Antibody variants against an Rrf2 family transcriptional regulator

The surface covered by the antibody Fv was largely helical, with adjoining loops, and mixed nonpolar side chains with acidic and basic ones. It belonged to an Rrf2 family transcriptional regulator from Pseudomonadota. All complexes were modelled, and the binding outcomes were predicted from them rather than measured.

Target sequence: MRLTAHTDYALRILLHVAVDPERLVSIAQVADAHAISRNHAMKVVNLLGNAGFLETVRGRNGGFRLGRPADQITLGEVVRLTEPNITPADCGNCLLQAACGLSAILRQAMSAFLAELDAHTLADAAAGTRLPFLLGVPS

Starting design: VH: QVQLVQSGAEVKKPGASVKVSCKASGYTFTSHHMHWVRQAPGQGLEWMGYIFPKKGNTKYNEKFRGKATMTSDTSASTAYMELSSLRSDDTAVYYCARQNIFKRALDYWGQGTTVTVSS VL: DIVMTQSPSTLSASVGDRVTITCKASQDIRNRLAWYQQKPGKAPKLLISDATYLESGVPSRFSGSGSGTEFTLTISSLQPDDFATYFCQQYLKYPWTFGQGTKLEIK

A model of the two together, with the target as the first chain:
């Protein structure tokens, strides 16, 4: 299973700003650092800012930074924002009884996936990465 | 048959505290966020915050930071909300409500607990 | 904070009428909107999530539409059981916020 590029980029951008949460970062900086197109990075930053995960500052010396403490951002809430089809199909249009049974199993698996992500924060993810070292920020 | 059963009505004096309970049944308690919502007499609904019982992490509406404390007891499948330093404007019905695990909407609600603060 | 504004505040209608309640968000909330029904002395009940998804067990006469900043709850043929107060709520950005409510009175 593979998360969408939208989710992947959102997590990369959030981890990037989490390592130095007070520092403003530009679209160009995150796009270059993570090999993301500037248009795509801008769309992701707008989505994350709209939802309060990022704080944007307008102006010549503007940019964005983390909008909430990293230990107050769960991975589950990020994935729910960025994955368009996280809700499994219901059985309302199920053609076969066996298909309804498979759908229930898949709902349980998705529930466990989301519950695990809800138990972990952006801070937890950042702590297990070499990103602070690679960006030259004391860990 | 998801069910949330809240503790009974409370009458308190200003300055006291109150702890409201919300006992959950019919689902895996630790897999869903539990939210608290208040409704002052004749007023609309106001979101107070949540607890996620699996980890015990909380999120508060800034308006209620320092006023409300949300906890849970996973062995009893029960969420709690404590209100401290009660004032007359804390008089309201307090609801617990379960977050749908896939959508974030509040799909099941407790019956509400009336807290009355009067001198 | 995202302000949710409902209109009208009070609506009088007859059984069988088509009723529409509007909810406006102060900023783009995408589809992260729920509708709740609350009867006197009772807890709210979830009717619609993600702006348009009709929750299980909710009568098909209820429907939701809209995205972005404007949303509508429609009751296609009003029944006596529909007398209640209706609330919209956004869950895109913390703090989560509710509209002020629309009281539906049946003549």
């Amino acid at each position: 299973m593979r998360l969408t590029a939208h989710t992947d980029y959102a997590l990369r951008i959030l981890l990037h700003v989490a390592v130095d949460p007070e520092r403003l970062v530009s679209i160009a900086q995150v796009a270059d650092a993570h090999a993301i197109s500037r248009n795509h990075a801008m769309k992701v930053v707008n989505l994350l800012g709209n939802a309060g995960f990022l704080e944007t500052v307008r102006g010549r010396n503007g940019g964005f930074r983390l909008g909430r403490p990293a230990d107050q951002i769960t991975l589950g809430e990020v994935v729910r924002l960025t994955e368009p089809n996280i809700t499994p199909a219901d059985c309302g249009n199920c053609l076969l009884q066996a298909a309804c049974g498979l759908s229930a199993i898949l709902r349980q698996a998705m529930s466990a996936f989301l519950a695990e992500l809800d138990a972990h924060t952006l801070a937890d993810a950042a702590a297990g990465t070499r990103l602070p070292f690679l960006l030259g920020v004391p860990s | 048959q998801v069910q949330l059963v809240q503790s009974g009505a409370e009458v308190k004096k200003p300055g006291a505290s109150v702890k409201v309970s919300c006992k959950a049944s019919g689902y895996t308690f630790t897999s869903h966020h539990m939210h608290w919502v208040r409704q002052a007499p004749g007023q609309g609904l106001e979101w107070m915050g949540y607890i996620f019982p699996k980890k015990g992490n909380t999120k508060y509406n800034e308006k209620f930071r320092g006023k409300a404390t949300m906890t849970s007891d996973t062995s009893a499948s029960t969420a709690y909300m404590e209100l401290s330093s009660l004032r007359s404007d804390d008089t309201a019905v307090y609801y617990c409500a379960r977050q749908n695990i896939f959508k974030r909407a509040l799909d099941y609600w407790g019956q509400g607990t009336t807290v009355t603060v009067s001198s | 904070d995202i302000v949710m504004t409902q209109s009208p505040s009070t609506l009088s209608a007859s059984v069988g009428d088509r009723v529409t309640i509007t909810c406006k968000a102060s900023q783009d909330i995408r589809n992260r909107l729920a509708w709740y029904q609350q009867k006197p002395g009772k807890a709210p009940k979830l009717l619609i999530s993600d702006a348009t998804y009709l929750e299980s067990g909710v009568p098909s006469r209820f429907s939701g539409s809209g995205s972005g900043t404007e949303f509508t709850l429609t009751i296609s043929s009003l029944q006596p059981d529909d007398f209640a107060t209706y609330f919209c709520q956004q869950y895109l950005k913390y703090p989560w916020t509710f509209g002020q409510g629309t009281k539906l009175e049946i003549k």

Binder residues are marked HC (heavy chain) or LC (light chain), and unmarked residue numbers refer to the target. Numbering is sequential along each chain.

With tyrosine in place of LC Arg30, the modelled interface improved greatly. The arginine had rested against Leu47. Tyrosine kept that contact and added a hydrogen bond to Asn50, although the backbone of LC Asp28 lost its own bond to Asn50. A ring bearing a hydroxyl probably suited this pairing of nonpolar and polar neighbours. The variant became the current lead.

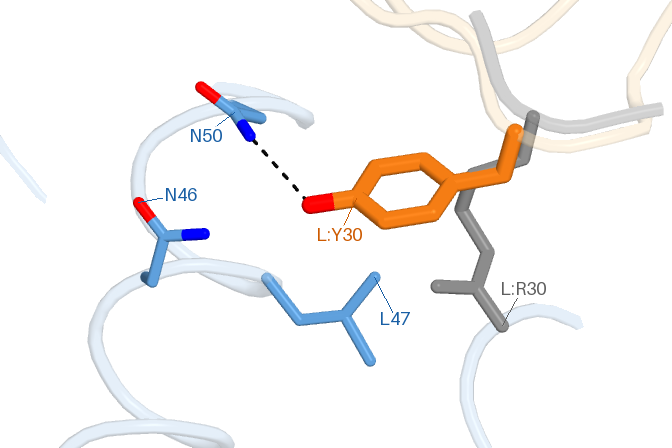
Tyrosine (orange) in place of LC Arg30 (gray), with target Asn46, Leu47 and Asn50 in blue. In every panel, a dashed line is a polar contact in that particular model; only those that persist from model to model count as bonds in the text.

Tyrosine in place of HC Phe52, together with glycine in place of HC Phe102, was strongly disfavored by the calculation. HC Phe52 had lain against Ala115, Asp118 and Ala119, and HC Phe102 among Thr87, Pro88, Arg107, Met110, Ser111 and Leu114. The variant could not be placed reliably on the target, so its contacts were unknown.

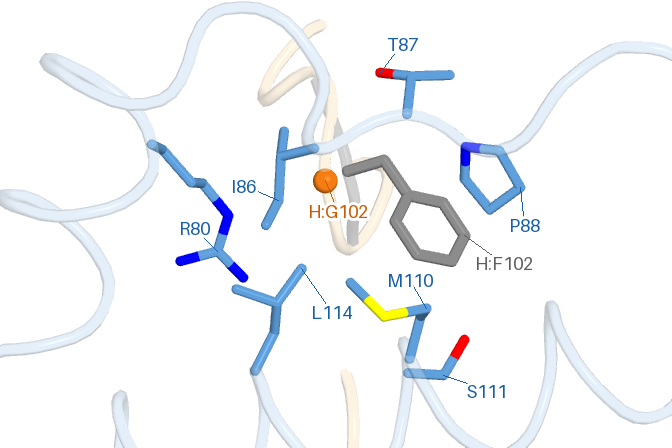
Glycine in place of HC Phe102, overlaid on the earlier design's pose near target Pro88, Met110 and Leu114.

Pairing glycine in place of HC Phe102 with arginine in place of LC Lys93 was predicted to destabilize the complex severely. The lysine had touched Ala51 and Gly52, and again no dependable binding geometry emerged. Loss of the HC Phe102 ring, shared with the previous variant, was the likeliest cause, though it was not tested alone.

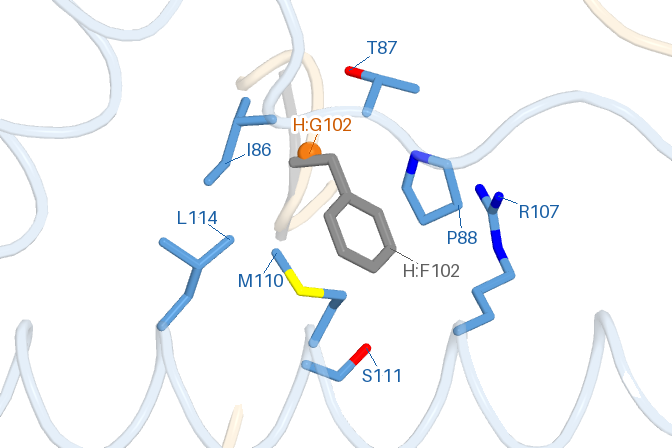
Glycine in place of HC Phe102, superposed on the earlier design's pose near target Thr87, Arg107 and Met110.

With arginine in place of HC Tyr50 and methionine in place of HC Phe52, the modelled interface deteriorated. Arginine formed a salt bridge with Glu77, which the tyrosine had only grazed, but also approached the positive Arg68. Methionine met Thr74 and Glu77 instead of Ala115, Asp118 and Ala119. LC Tyr94 gained a hydrogen bond to Glu77, while LC Arg32 lost its bond to the Arg80 backbone. Repulsion and displaced packing may have outweighed the gains.

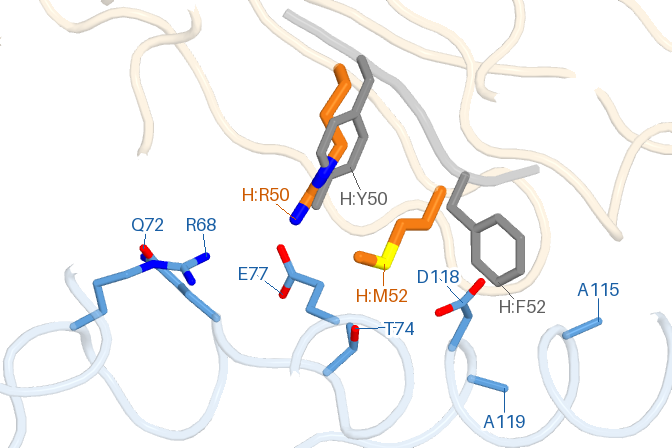
Arginine in place of HC Tyr50 and methionine in place of HC Phe52, with target Arg68, Thr74, Glu77 and Asp118.

The calculation heavily disfavored serine in place of both HC Ile101 and HC Phe102. The isoleucine had contacted Ser111 and Leu114, with its backbone hydrogen-bonded to Arg80. The variant's position on the target was uncertain, but small polar side chains presumably could not cover the patch around Leu114.

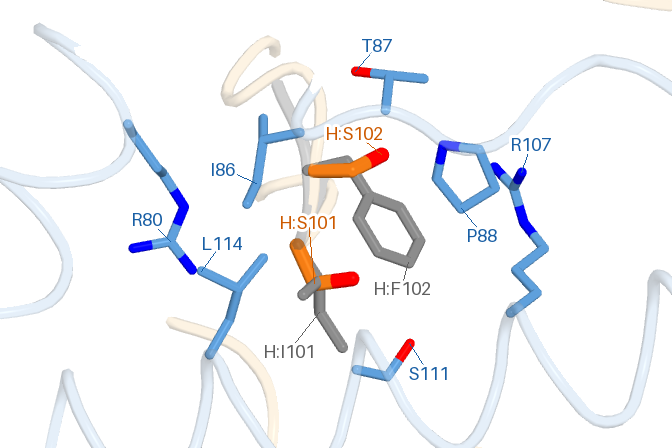
Serines in place of HC Ile101 and HC Phe102, overlaid on the earlier design's pose near target Arg80, Ser111 and Leu114.

Aspartate in place of HC Ser31 and glutamate in place of HC Arg104 were together predicted to stabilize the complex. Aspartate settled against Ala115, which serine had scarcely reached. Glutamate lay against Arg80 as arginine had, perhaps relieving repulsion, though no salt bridge appeared. Despite the loss of salt bridges from HC Lys54 to Glu116 and HC Lys55 to Asp124, both replacements entered the current lead.

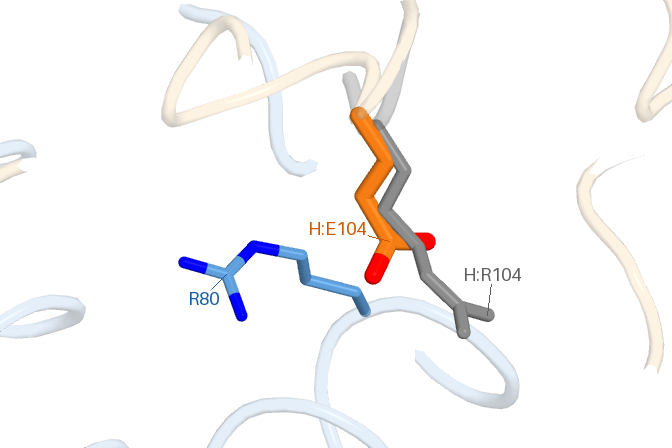
Glutamate in place of HC Arg104, beside target Arg80.

Isoleucine in place of HC Asp31, with arginine in place of HC Asn57, was favored by the calculation. Isoleucine kept the Ala115 contact, offering a nonpolar partner for its methyl group. Whereas asparagine had made no lasting contact, arginine lay along Thr74 and hydrogen-bonded to the backbone of Asp118 and Ala119. Either change may have helped, and both joined the current lead.

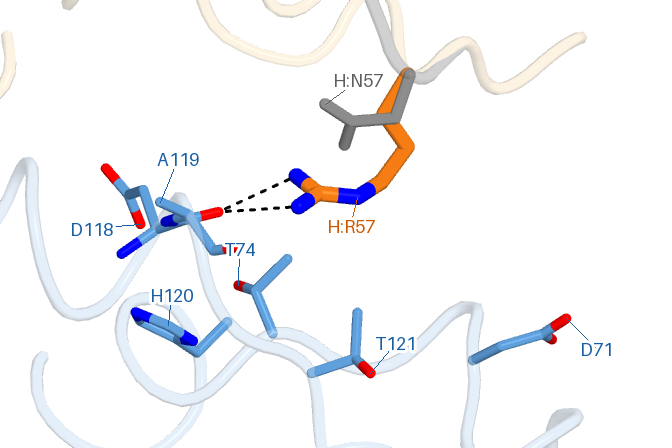
Arginine in place of HC Asn57, with target Thr74, Asp118 and Ala119.

Arginine in place of HC Phe52 and tryptophan in place of HC Lys55 were jointly predicted to destabilize the complex. Arginine exchanged packing against Asp118 for a hydrogen bond to its backbone, and tryptophan touched Ala119 as lysine had. HC His33 lost its contact with Asp118, and HC Arg57 its hold on Thr74 and Asp118, suggesting competition among neighbours for this site.

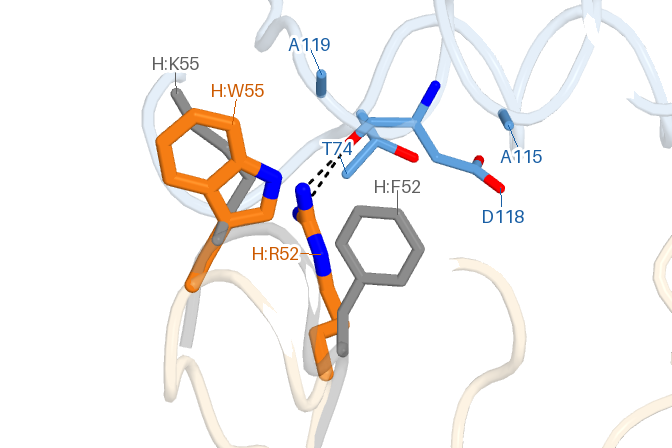
Arginine in place of HC Phe52 and tryptophan in place of HC Lys55, with target Thr74, Asp118 and Ala119.

In a variant with phenylalanine in place of HC Ile101 and asparagine in place of LC Tyr53, the modelled interface deteriorated. Phenylalanine retained the isoleucine's contacts and reached Ala115, but HC His33 parted from Asp118. The shorter asparagine gave up the tyrosine's packing and hydrogen bond with Asp90, plausibly part of the cost.

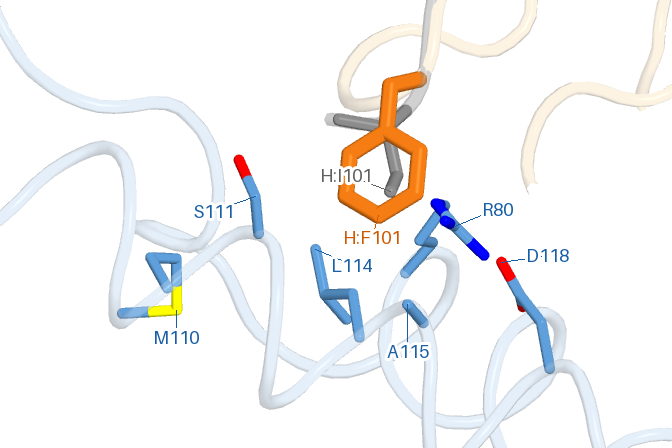
Phenylalanine in place of HC Ile101, with target Ser111, Leu114 and Ala115.

Tryptophan in place of HC Glu104, combined with aspartate in place of LC Tyr30, was disfavored by the calculation. Tryptophan kept the Arg80 contact and added Glu77, whereas aspartate abandoned Leu47 and Asn50. HC Ile101 also left Leu114, and LC Tyr53 lost its bond to Asp90. Gains elsewhere, including hydrogen bonds to Glu77 and the Leu81 backbone, apparently did not compensate.

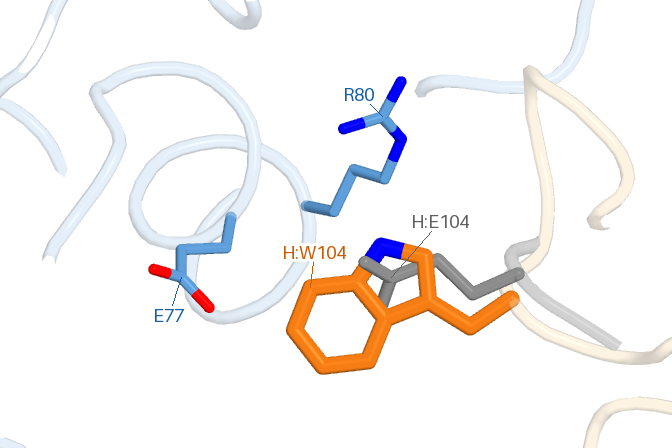
Tryptophan in place of HC Glu104, with target Glu77 and Arg80.

Tyrosine in place of HC Thr58 left the predicted stability essentially unchanged. Threonine had only brushed Gln72, and tyrosine found no steady partner, consistent with a peripheral position. The current lead was retained.

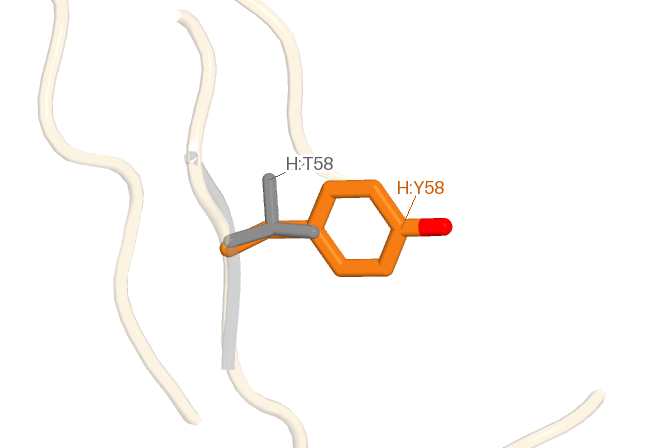
Tyrosine in place of HC Thr58, with no target residue near enough to draw.

With arginine in place of HC Phe52 and glutamate in place of HC Lys103, the modelled interface deteriorated. Arginine stayed against Asp118 and hydrogen-bonded to the Ala115 backbone, while glutamate, like lysine, hardly met Thr87. The cost may have arisen elsewhere, since HC His33 left Asp118, HC Lys55 left Ala119, and LC Tyr53 lost its bond to Asp90.

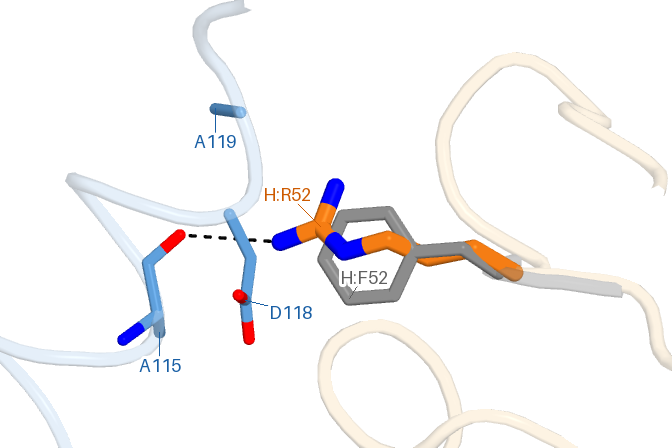
Arginine in place of HC Phe52, with target Ala115, Asp118 and Ala119.

Lysine in place of HC Phe52, on its own, was predicted to destabilize the complex greatly. It hydrogen-bonded to Thr74 but gave up the ring's contact with Asp118, and HC Arg57 lost its interactions with both residues. A flexible cation probably replaced the ring poorly and disturbed the nearby arginine.

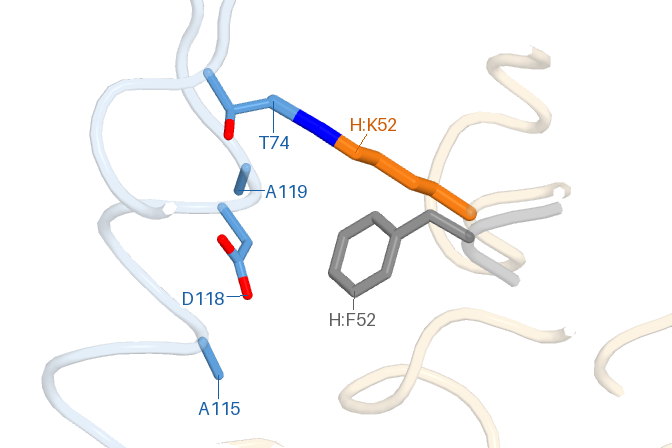
Lysine in place of HC Phe52, with target Thr74 and Asp118.

Tyrosine in place of HC Lys59, with leucine in place of HC Ile101, was neither favored nor disfavored by the calculation. Tyrosine removed a positive charge near Arg68 and rested against Arg68 and Gln72, while leucine reproduced the isoleucine's contacts. Lost packing of HC Arg57 against Thr74 and LC Tyr53 against Asp90 may have offset any benefit. Neither replacement was kept.

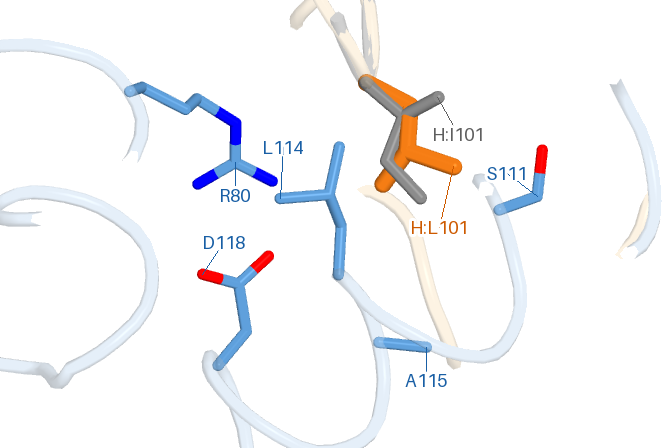
Leucine in place of HC Ile101, with target Arg80, Ser111 and Leu114.

Leucine in place of HC Arg57 and glutamine in place of LC Tyr30 were together predicted to destabilize the complex. Leucine could not supply the hydrogen bonds to the backbone of Asp118 and Ala119, and glutamine lost Asn50 and merely skimmed Leu47 and Leu81. New contacts, among them a restored salt bridge from HC Lys54 to Glu116, seemed insufficient in exchange.

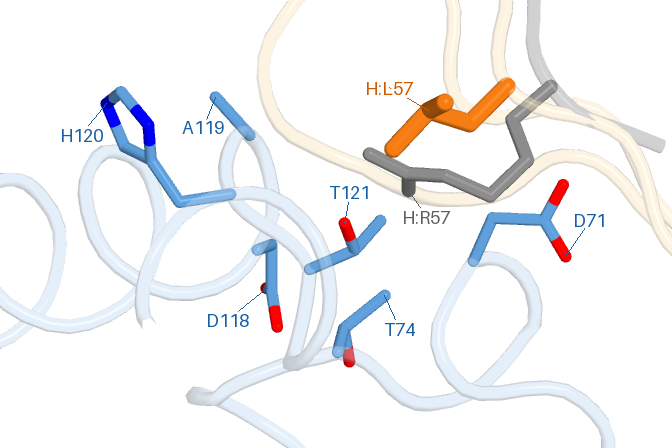
Leucine in place of HC Arg57, with target Thr74, Asp118, Ala119 and Thr121.

The best design overall carried LC Tyr30, HC Ile31, HC Arg57 and HC Glu104. The calculation strongly favored it over the start, and its interface was modelled with confidence.

Final design: VH: QVQLVQSGAEVKKPGASVKVSCKASGYTFTIHHMHWVRQAPGQGLEWMGYIFPKKGRTKYNEKFRGKATMTSDTSASTAYMELSSLRSDDTAVYYCARQNIFKEALDYWGQGTTVTVSS VL: DIVMTQSPSTLSASVGDRVTITCKASQDIYNRLAWYQQKPGKAPKLLISDATYLESGVPSRFSGSGSGTEFTLTISSLQPDDFATYFCQQYLKYPWTFGQGTKLEIK

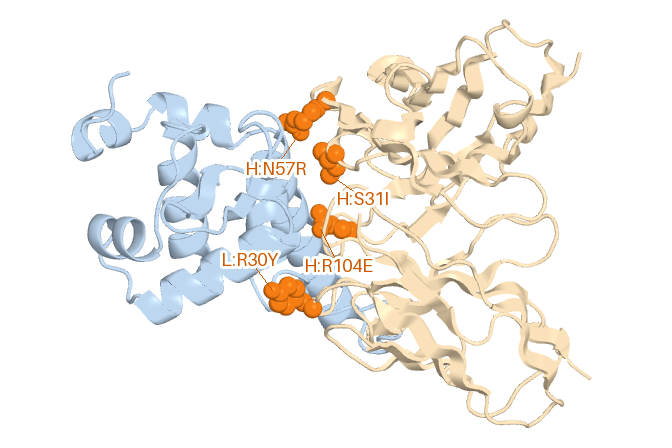
The final complex, with the target pale blue, the binder pale orange and side chains differing from the start as orange spheres.

Against this target, the predictions favored a nonpolar centre, with phenylalanine at HC 102 near Pro88, Met110 and Leu114, isoleucine or leucine at HC 101, and phenylalanine at HC 52 against Asp118. Around it they favored side chains that both packed and hydrogen-bonded, most clearly tyrosine at LC 30 by Leu47 and Asn50. Paired replacements also supported tyrosine at LC 53 by Asp90, arginine at HC 57 reaching the backbone of Asp118 and Ala119, isoleucine at HC 31 on Ala115, and glutamate at HC 104 beside Arg80. The calculation argued against glycine or serine in the nonpolar centre, a positive charge at HC 52, and smaller polar residues at LC 30 or LC 53.